# Fitting a minibinder to a bacterial sugar phosphotransferase

The surface covered by this binder lies on a protein-N(Pi)-phosphohistidine-sugar phosphotransferase from Bacillota. It comprises a loop leading into a helix near the N-terminus, a central loop, and a short, methionine-flanked helical stretch nearer the C-terminus. The binder is a helical minibinder of 91 residues.

Target sequence: MLNIALCCSAAMSTSLLVNKMIDEANKQGIQIHIWAKGVNEIEAETKDVDVILIAPQVKYAKKQIEKRVSPIPVIEISMKDYGLMNGKNIFNNIINIMQKS

Starting binder sequence: SRQAMLEALVDNLGGLMDDLSEAEKRADAEGQRLIREAKRKYRGFRRAVRRRESPDAIERAFARLLAAIFAVLEHLGDPEIERKFYDSLRV

Structure prediction before any mutation:
């Protein structure tokens, strides 16, 4: 099971994007669990998280989050993928990064 | 609150739409088309926030707006407008 923390603005729902990533994971036969968290919530609970995703609206916090959660990888969702709701590309990028370690 | 943060985002992006209206005056036909599309998506997002539509509807409207703005940024290639866009996302 791949455990993903999605860092987003507390104001913006992520359920549509999350569902598209789950759909791609299911097509590939990969079990995933995705937790949505605000920037301030990430620092306290890194246990059982394989990767952290950052939505474009919180890109300003990437370096701060990386320092807090090292060595857990932190991956940006591109503006293009976010805007298109391209859960397939987002998921495949995660898998590619995880496989190279 | 979540509603207050969403309304601040609407206000910030409204300022960006004003900047795009100024850029539209000097854009080619494709740039003008893309800017009009971004303004249309902005109005949809603003309406979804102000009417307190479902969180999914707001998420969808926001994603569509960002895609339209990204198309404008790619076409114009103007670093100042790009900087203003990223600044508008900070709420």
């Amino acid at each position: 099971m791949l455990n993903i923390a999605l860092c987003c603005s507390a104001a913006m729902s992520t359920s549509l994007l999350v569902n598209k990533m789950i759909d791609e994971a299911n097509k590939q036969g990969i079990q995933i669990h995705i937790w949505a968290k605000g920037v301030n919530e990430i620092e306290a609970e890194t246990k059982d998280v394989d990767v952290i995703l950052i939505a474009p609206q919180v890109k300003y916090a990437k370096k701060q989050i990386e320092k807090r959660v090292s060595p857990i990888p932190v991956i940006e969702i591109s503006m293009k993928d976010y805007g298109l709701m391209n859960g397939k590309n987002i998921f495949n990028n995660i898998i590619n990064i995880m496989q190279k370690s | 609150s979540r509603q207050a943060m969403l309304e601040a985002l609407v206000d910030n992006l409204g300022g960006l739409m004003d900047d795009l209206s100024e850029a539209e005056k000097r854009a080619d036909a494709e740039g003008q088309r893309l800017i009009r599309e971004a303004k249309r998506k902005y109005r949809g997002f603003r309406r979804a926030v102000r009417r307190r539509e479902s969180p999914d509807a707001i998420e969808r409207a926001f994603a569509r707006l960002l895609a339209a703005i990204f198309a404008v940024l790619e076409h114009l290639g103007d670093p100042e407008i790009e900087r203003k866009f990223y600044d508008s996302l900070r709420v």

Binder helix 3 runs across the site, from target Met12 and Leu16 to target Met79 and Lys80. Helices 1 and 2 meet target Ala11 and Met12 respectively, while helix 4 and the tail reach target Met79 and Tyr60.

All structures, and all verdicts on whether a mutation strengthens, weakens or maintains binding, are computed rather than measured. Each design is made from, and compared with, the best one so far, called the parent sequence. Mutations are always in the binder.

## 1. Arg60Leu

With Arg60Leu in helix 3, predicted affinity is much higher. The arginine lies against target Leu16, whereas the leucine only grazes target Leu16 and Met85. The gain may therefore come from removing a charge beside nonpolar side chains, rather than from tighter packing. This design becomes the parent sequence.

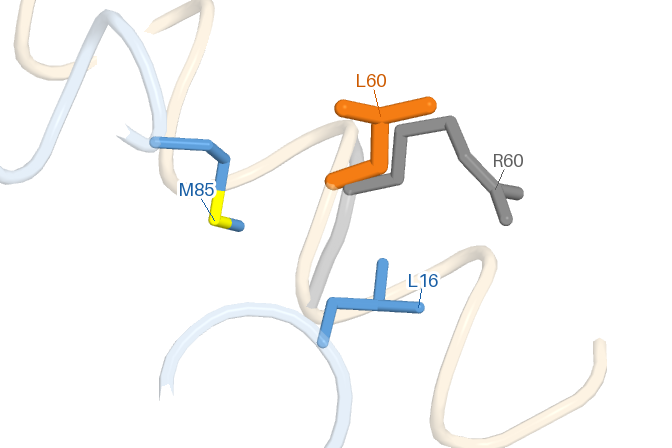
Arg60Leu, with the old side chain in gray, the new one in orange, and target Leu16 and Met85 in blue. In every panel, a dashed line is a polar contact in that particular model; the text goes by what most predictions agree on, which may be fewer bonds.

## 2. Phe62Met and Arg90Asn

Combining Phe62Met in helix 3 with Arg90Asn in the tail is computed to be strongly unfavorable. Position 62 keeps target Met12 but loses target Tyr82, and position 90 nearly lets go of target Tyr60. Binder Phe45 also loses target Met12. Either mutation could be responsible, and neither is kept.

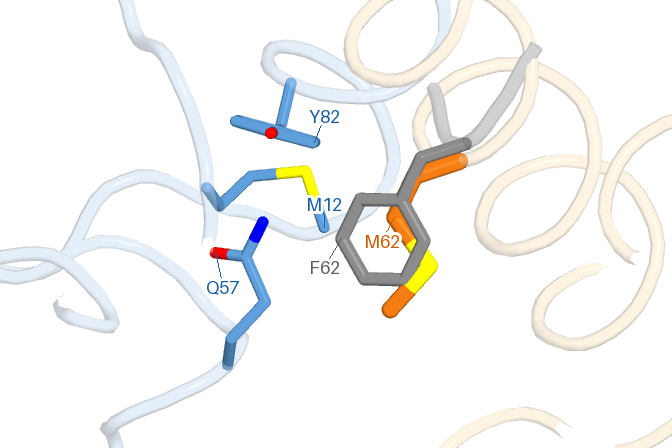
Phe62Met beside target Met12, Gln57 and Tyr82.

## 3. Arg90Trp

Arg90Trp lowers predicted affinity sharply. Both side chains rest on target Tyr60, but binder Ala63 now loses target Tyr82, and binder Tyr86 loses target Lys59. The bulky ring may disturb the fit well beyond the tail, and arginine stays.

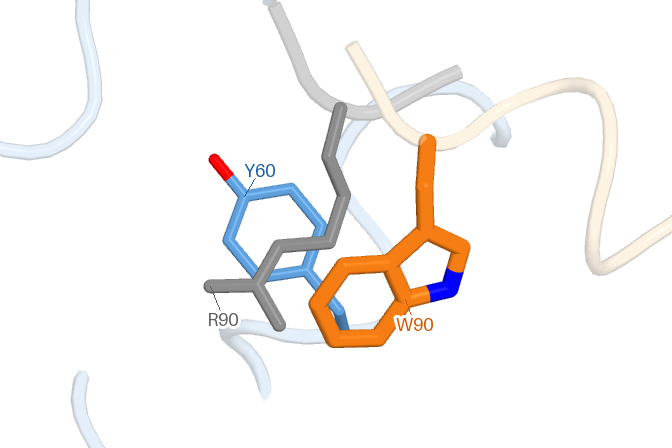
Arg90Trp beside target Tyr60.

## 4. Ala67Ile

Ala67Ile, in helix 3, is computed to be unfavorable. Alanine sits against target Gly83, and isoleucine extends to target Lys80 and Leu84 as well. Binder Leu66 gains target Met79, but binder Phe70 loses target Lys80. Despite the added contacts, a branched side chain probably crowds this close approach between helices.

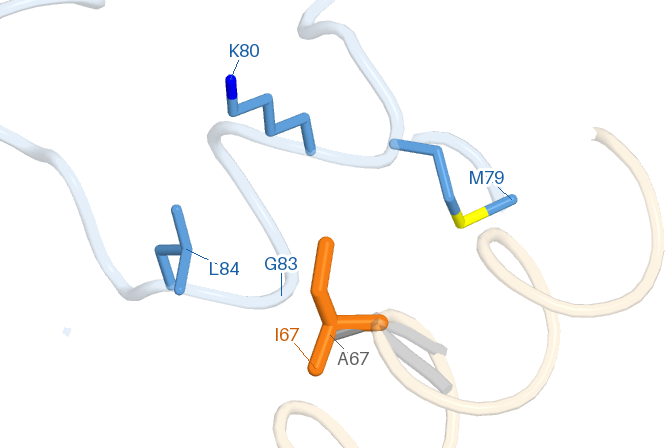
Ala67Ile with target Met79, Lys80, Gly83 and Leu84.

## 5. Glu59Tyr

Predicted affinity is far lower with Glu59Tyr in helix 3. The glutamate hydrogen-bonds to target Ser13 and to the backbone of target Ser15, Leu16 and Leu17. These last residues begin a helix, where exposed amide groups typically welcome a negative charge. The tyrosine design cannot be placed reliably on the target, plausibly because this anchor is gone.

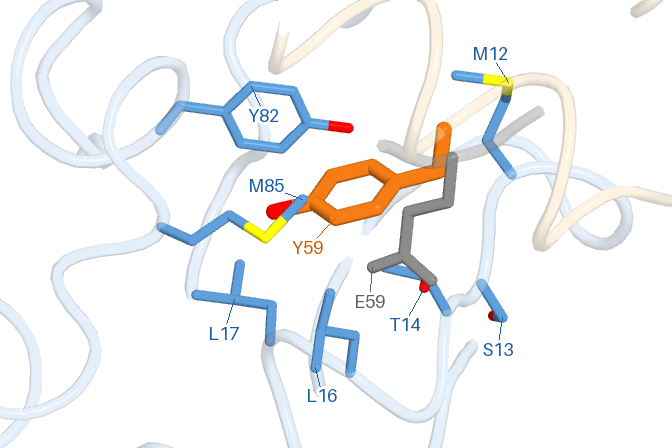
Glu59Tyr among target residues including Ser13, Thr14, Leu16 and Leu17.

## 6. Glu59Leu

Glu59Leu is computed to be highly unfavorable. No dependable binding arrangement emerges, so its contacts are unknown. Leucine might suit target Leu16 and Met85, which the glutamate touches, but its side chain cannot form hydrogen bonds. Glu59 is retained.

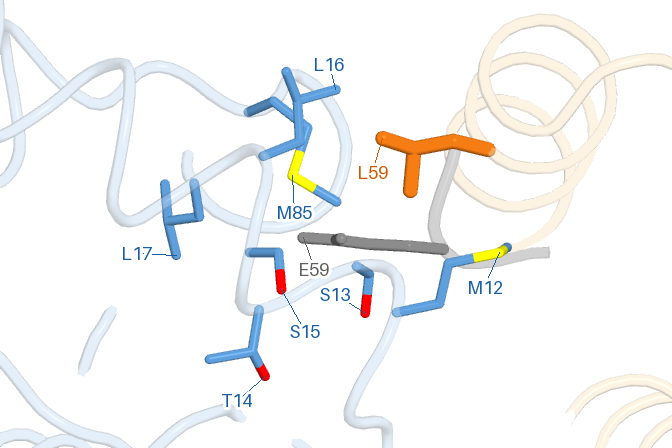
Glu59Leu with target Met12 through Leu17, and Met85.

## 7. Ala63Leu

Ala63Leu, in helix 3, brings a large fall in predicted affinity. Alanine nestles among target Tyr82, Gly83 and Met85, and leucine loses the glycine. Although binder Leu60 gains packing with target Leu16, binder Phe45 loses target Met12, and binder Glu59 loses target Met85 and its hydrogen bond to target Leu17. Leucine appears to shift the helix in its seat.

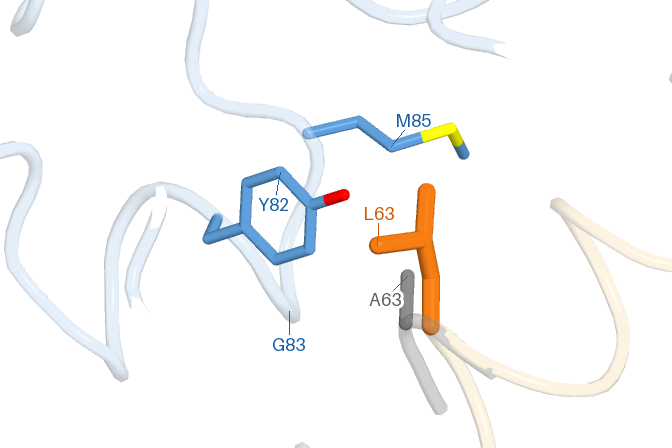
Ala63Leu beside target Tyr82, Gly83 and Met85.

## 8. Leu89Asn

Predicted affinity is lower after Leu89Asn in helix 4. Both residues contact target Gln57, so the contacts leave the result unexplained. Reduced nonpolar surface and asparagine's weaker preference for helices are possible causes.

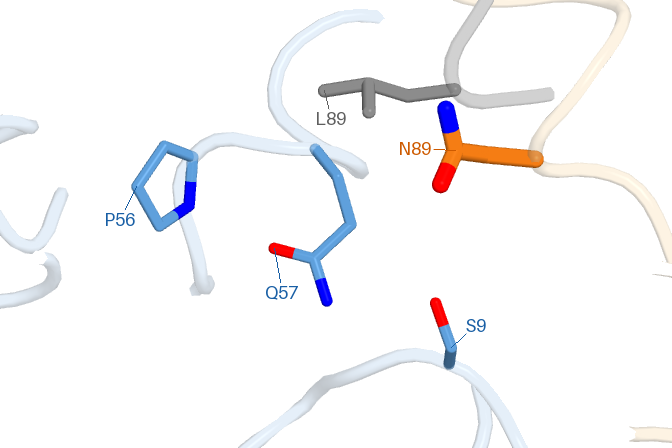
Leu89Asn with target Ser9, Pro56 and Gln57.

## 9. Leu60Val

Leu60Val is computed to be unfavorable. Valine, like leucine, just brushes target Leu16 and Met85, and binder Leu66 gains target Met79. No lost contact accounts for the decline. Valine branches at its β-carbon, which suits helices less well, so nonpolar character alone may be insufficient. Leu60 stays.

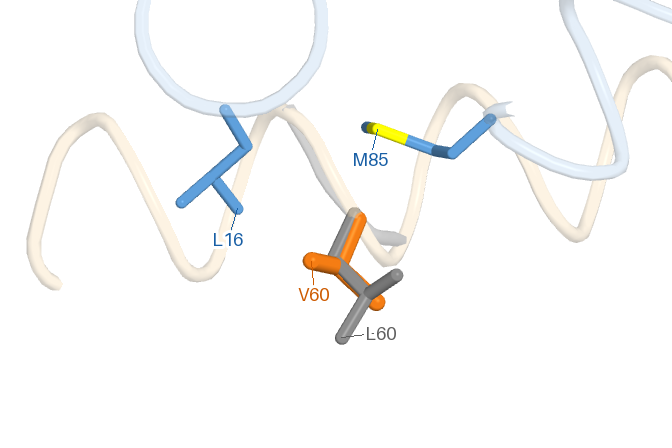
Leu60Val beside target Leu16 and Met85.

## 10. Ala63Thr

With Ala63Thr, predicted affinity drops. Threonine keeps target Tyr82 and Met85 but, like leucine, loses target Gly83, suggesting that this close approach matters. A hydrogen bond from binder Asp56 to target Ser15 and a contact from binder Leu66 to target Met79 appear without making up the difference.

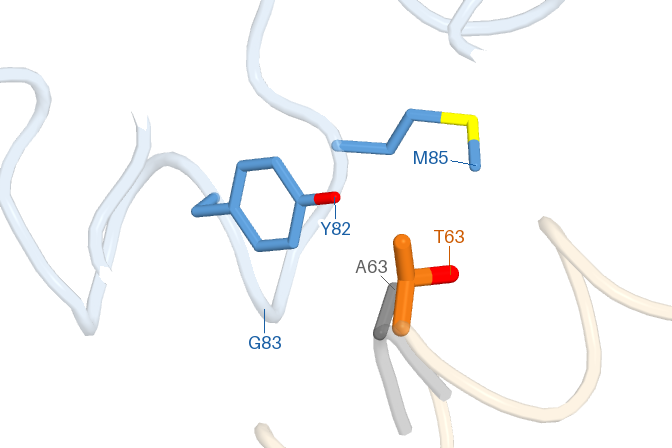
Ala63Thr with target Tyr82, Gly83 and Met85.

## 11. Phe62Ile and Val91Asn

Phe62Ile together with Val91Asn gives much lower predicted affinity. The modelled complex is too uncertain to interpret. In the parent sequence, Phe62 bridges target Met12 and Tyr82, while the terminal Val91 scarcely reaches target Ser9. Loss of the ring is the likelier cause, although neither mutation is tested alone.

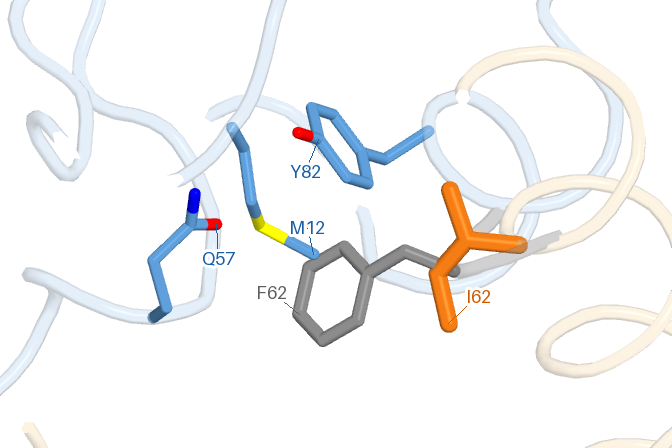
Phe62Ile with target Met12, Gln57 and Tyr82.

## 12. Leu6Phe

In helix 1, Leu6Phe is computed to be very unfavorable. Leucine contacts target Ala11, whereas phenylalanine meets target Met12, which binder Phe45 loses. Binder Asp56 parts from target Leu16, and binder Glu59 trades packing with target Thr14 for Met12, adding backbone hydrogen bonds to target Ser13 and Thr14. The larger ring seems to force a poorer overall fit around this loop.

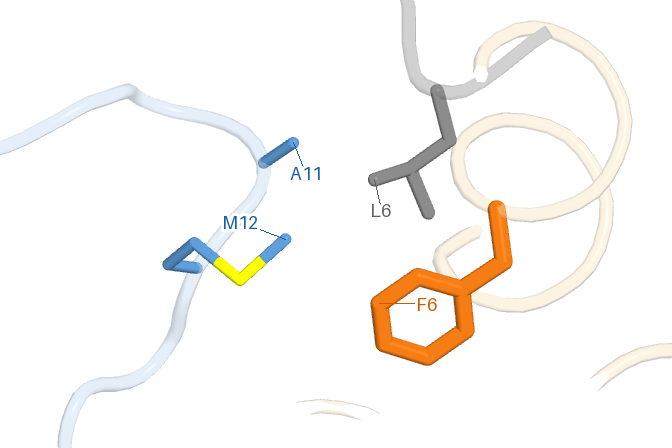
Leu6Phe beside target Ala11 and Met12.

## 13. Ala67Val

Ala67Val makes predicted affinity much lower. Valine still meets target Gly83, binder Asp56 gains a hydrogen bond to target Ser15, and binder Leu66 gains target Met79. As with isoleucine, however, binder Phe70 loses target Lys80. Branching seems poorly tolerated, though size cannot explain why the smaller valine fares worse. Alanine remains.

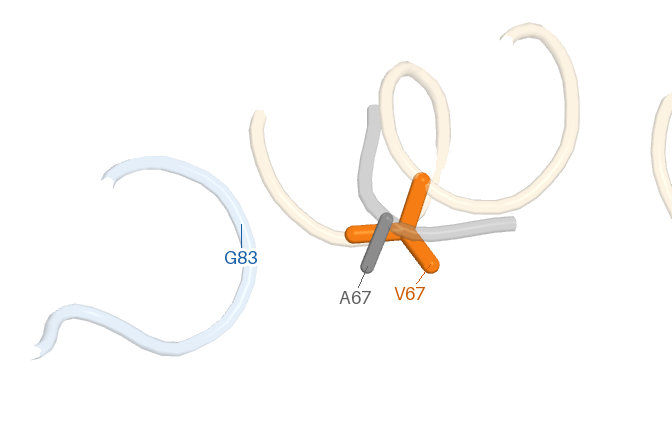
Ala67Val beside target Gly83.

## 14. Phe45Met

Phe45Met, in helix 2, leaves predicted affinity essentially unchanged. The ring lies against target Met12, while methionine makes only a glancing contact, so close packing here appears dispensable. The parent sequence keeps Phe45.

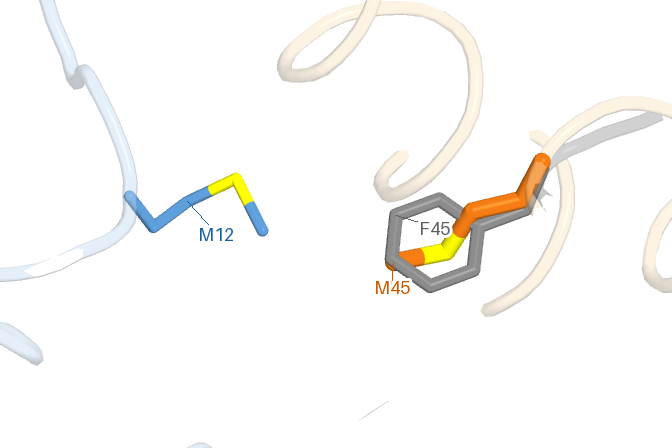
Phe45Met beside target Met12.

## 15. Ile58Val

Ile58Val, in helix 3, is computed to be unfavorable. Valine is one carbon smaller and hardly reaches target Met12, against which isoleucine rests. That packing probably contributes to the interface, and Ile58 is kept.

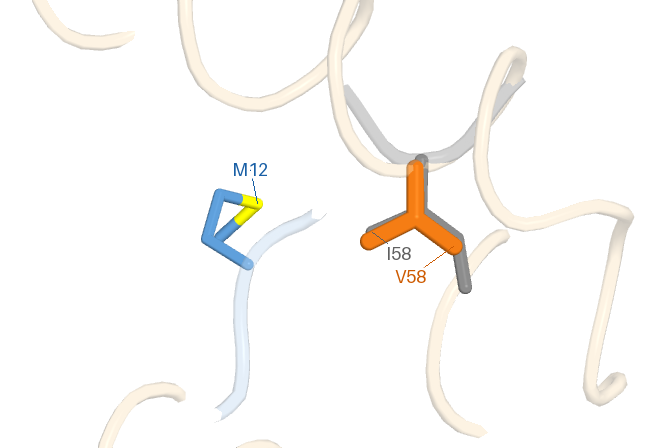
Ile58Val beside target Met12.

## 16. Ala63Asn and Phe70Ala

Predicted affinity is higher when Ala63Asn and Phe70Ala are made together in helix 3. Asparagine retains target Tyr82, Met85 and, unlike leucine or threonine, Gly83. Ala70 still meets target Met79 and Lys80. Binder Leu66 and Ile69 gain target Met79, and binder Ala67 gains target Leu84, while binder Glu59 loses target Met85.

Removing the ring may let the helix settle closer, but the two effects cannot be separated. Both mutations join Leu60 in the parent sequence.

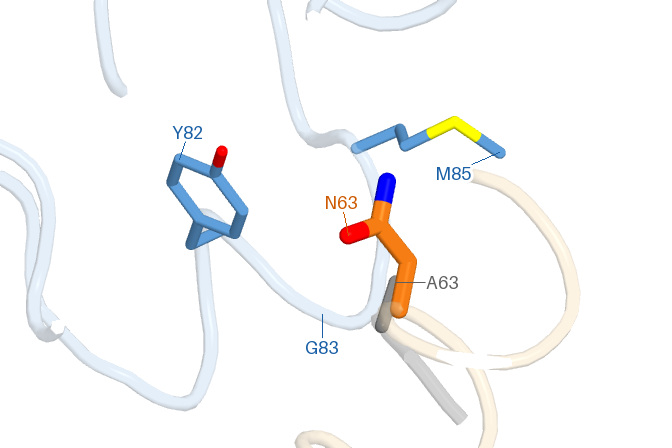
Ala63Asn with target Tyr82, Gly83 and Met85.

## 17. Phe85Ala

Phe85Ala, in helix 4, is computed to be favorable. Alanine gives up most of the ring's contact with target Met79, but binder Glu74 forms a salt bridge with target Lys80. Less bulk may allow these opposite charges to meet. The mutation is carried forward.

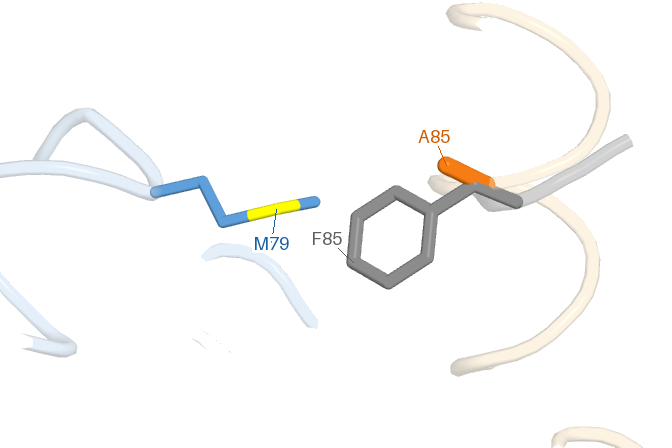
Phe85Ala beside target Met79.

## 18. Asn63Asp

With Asn63Asp, predicted affinity falls steeply. The design has no trustworthy placement on the target. Aspartate resembles asparagine in shape, so the likely problem is burying a negative charge against target Tyr82, Gly83 and Met85, where the neutral amide sits. Asn63 stays.

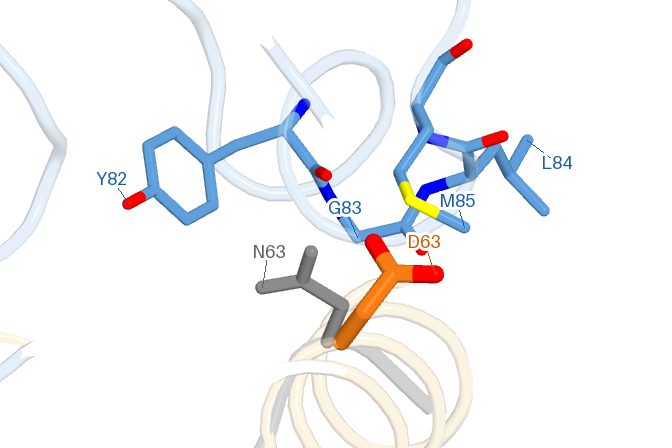
Asn63Asp, overlaid on the parent's pose, with target Tyr82, Gly83, Leu84 and Met85.

## 19. Glu59Asn

Glu59Asn lowers predicted affinity. Asparagine contacts target Ser13 and bonds to its backbone, but the hydrogen bonds to target Ser15, Leu16 and Leu17 disappear. Binder Asp56 gains bonds to target Ser13 and Ser15, yet binder Asp56, Ile58 and Asn63 lose target Leu16, Met12 and Tyr82 respectively. A shorter, neutral side chain apparently cannot replace glutamate, which is retained.

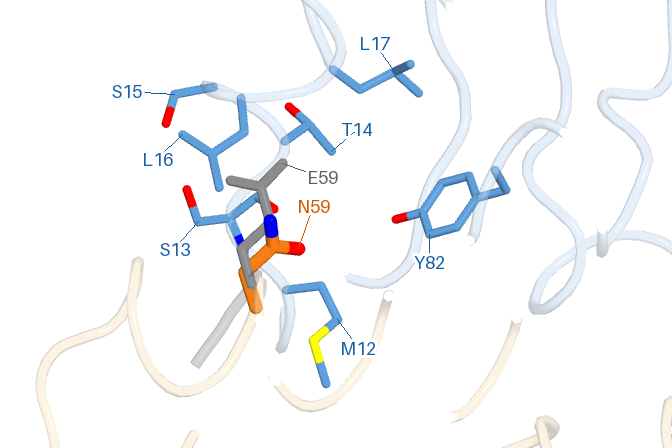
Glu59Asn with target Met12 through Leu17, and Tyr82.

## The resulting binder

The best design is design 17, carrying Arg60Leu, Ala63Asn, Phe70Ala and Phe85Ala. Its predicted affinity is far higher than that of the starting binder, and its interface is modelled with confidence.

Final binder sequence: SRQAMLEALVDNLGGLMDDLSEAEKRADAEGQRLIREAKRKYRGFRRAVRRRESPDAIELAFNRLLAAIAAVLEHLGDPEIERKAYDSLRV

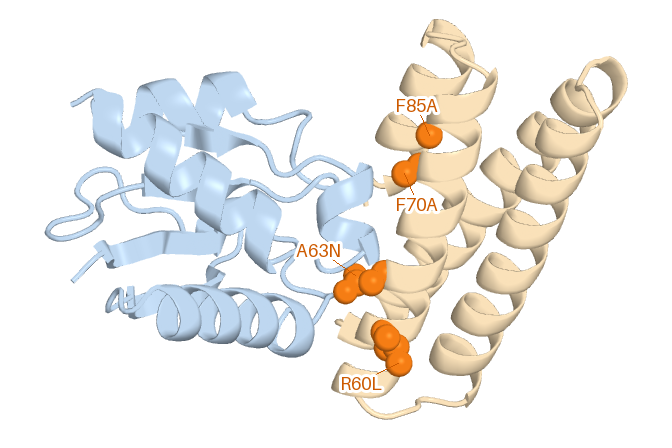
The final complex, with the target in pale blue, the binder in pale orange, and side chains that differ from the start as orange spheres.

## What this target wants from a binder

The predictions favor an interface carried by binder helix 3, with glutamate at position 59 capping the target helix that begins at Ser15. They favor isoleucine at binder position 58, against target Met12, and leucine over arginine or valine at 60, beside target Leu16. Binder Phe62 probably matters as a bridge between target Met12 and Tyr82, although it is changed only in paired mutations.

From target Met79 to Met85, the predictions favor compact, neutral binder side chains: alanine at 67 and 85, and asparagine at 63 paired with alanine at 70. At the edges, they support keeping binder Leu6, Leu89 and Arg90, while position 45 accepts phenylalanine or methionine.

They argue against removing the binder's carboxylate at 59, placing leucine, threonine or aspartate at 63, introducing β-branching at 60 or 67, and adding bulky rings at 6 or 90.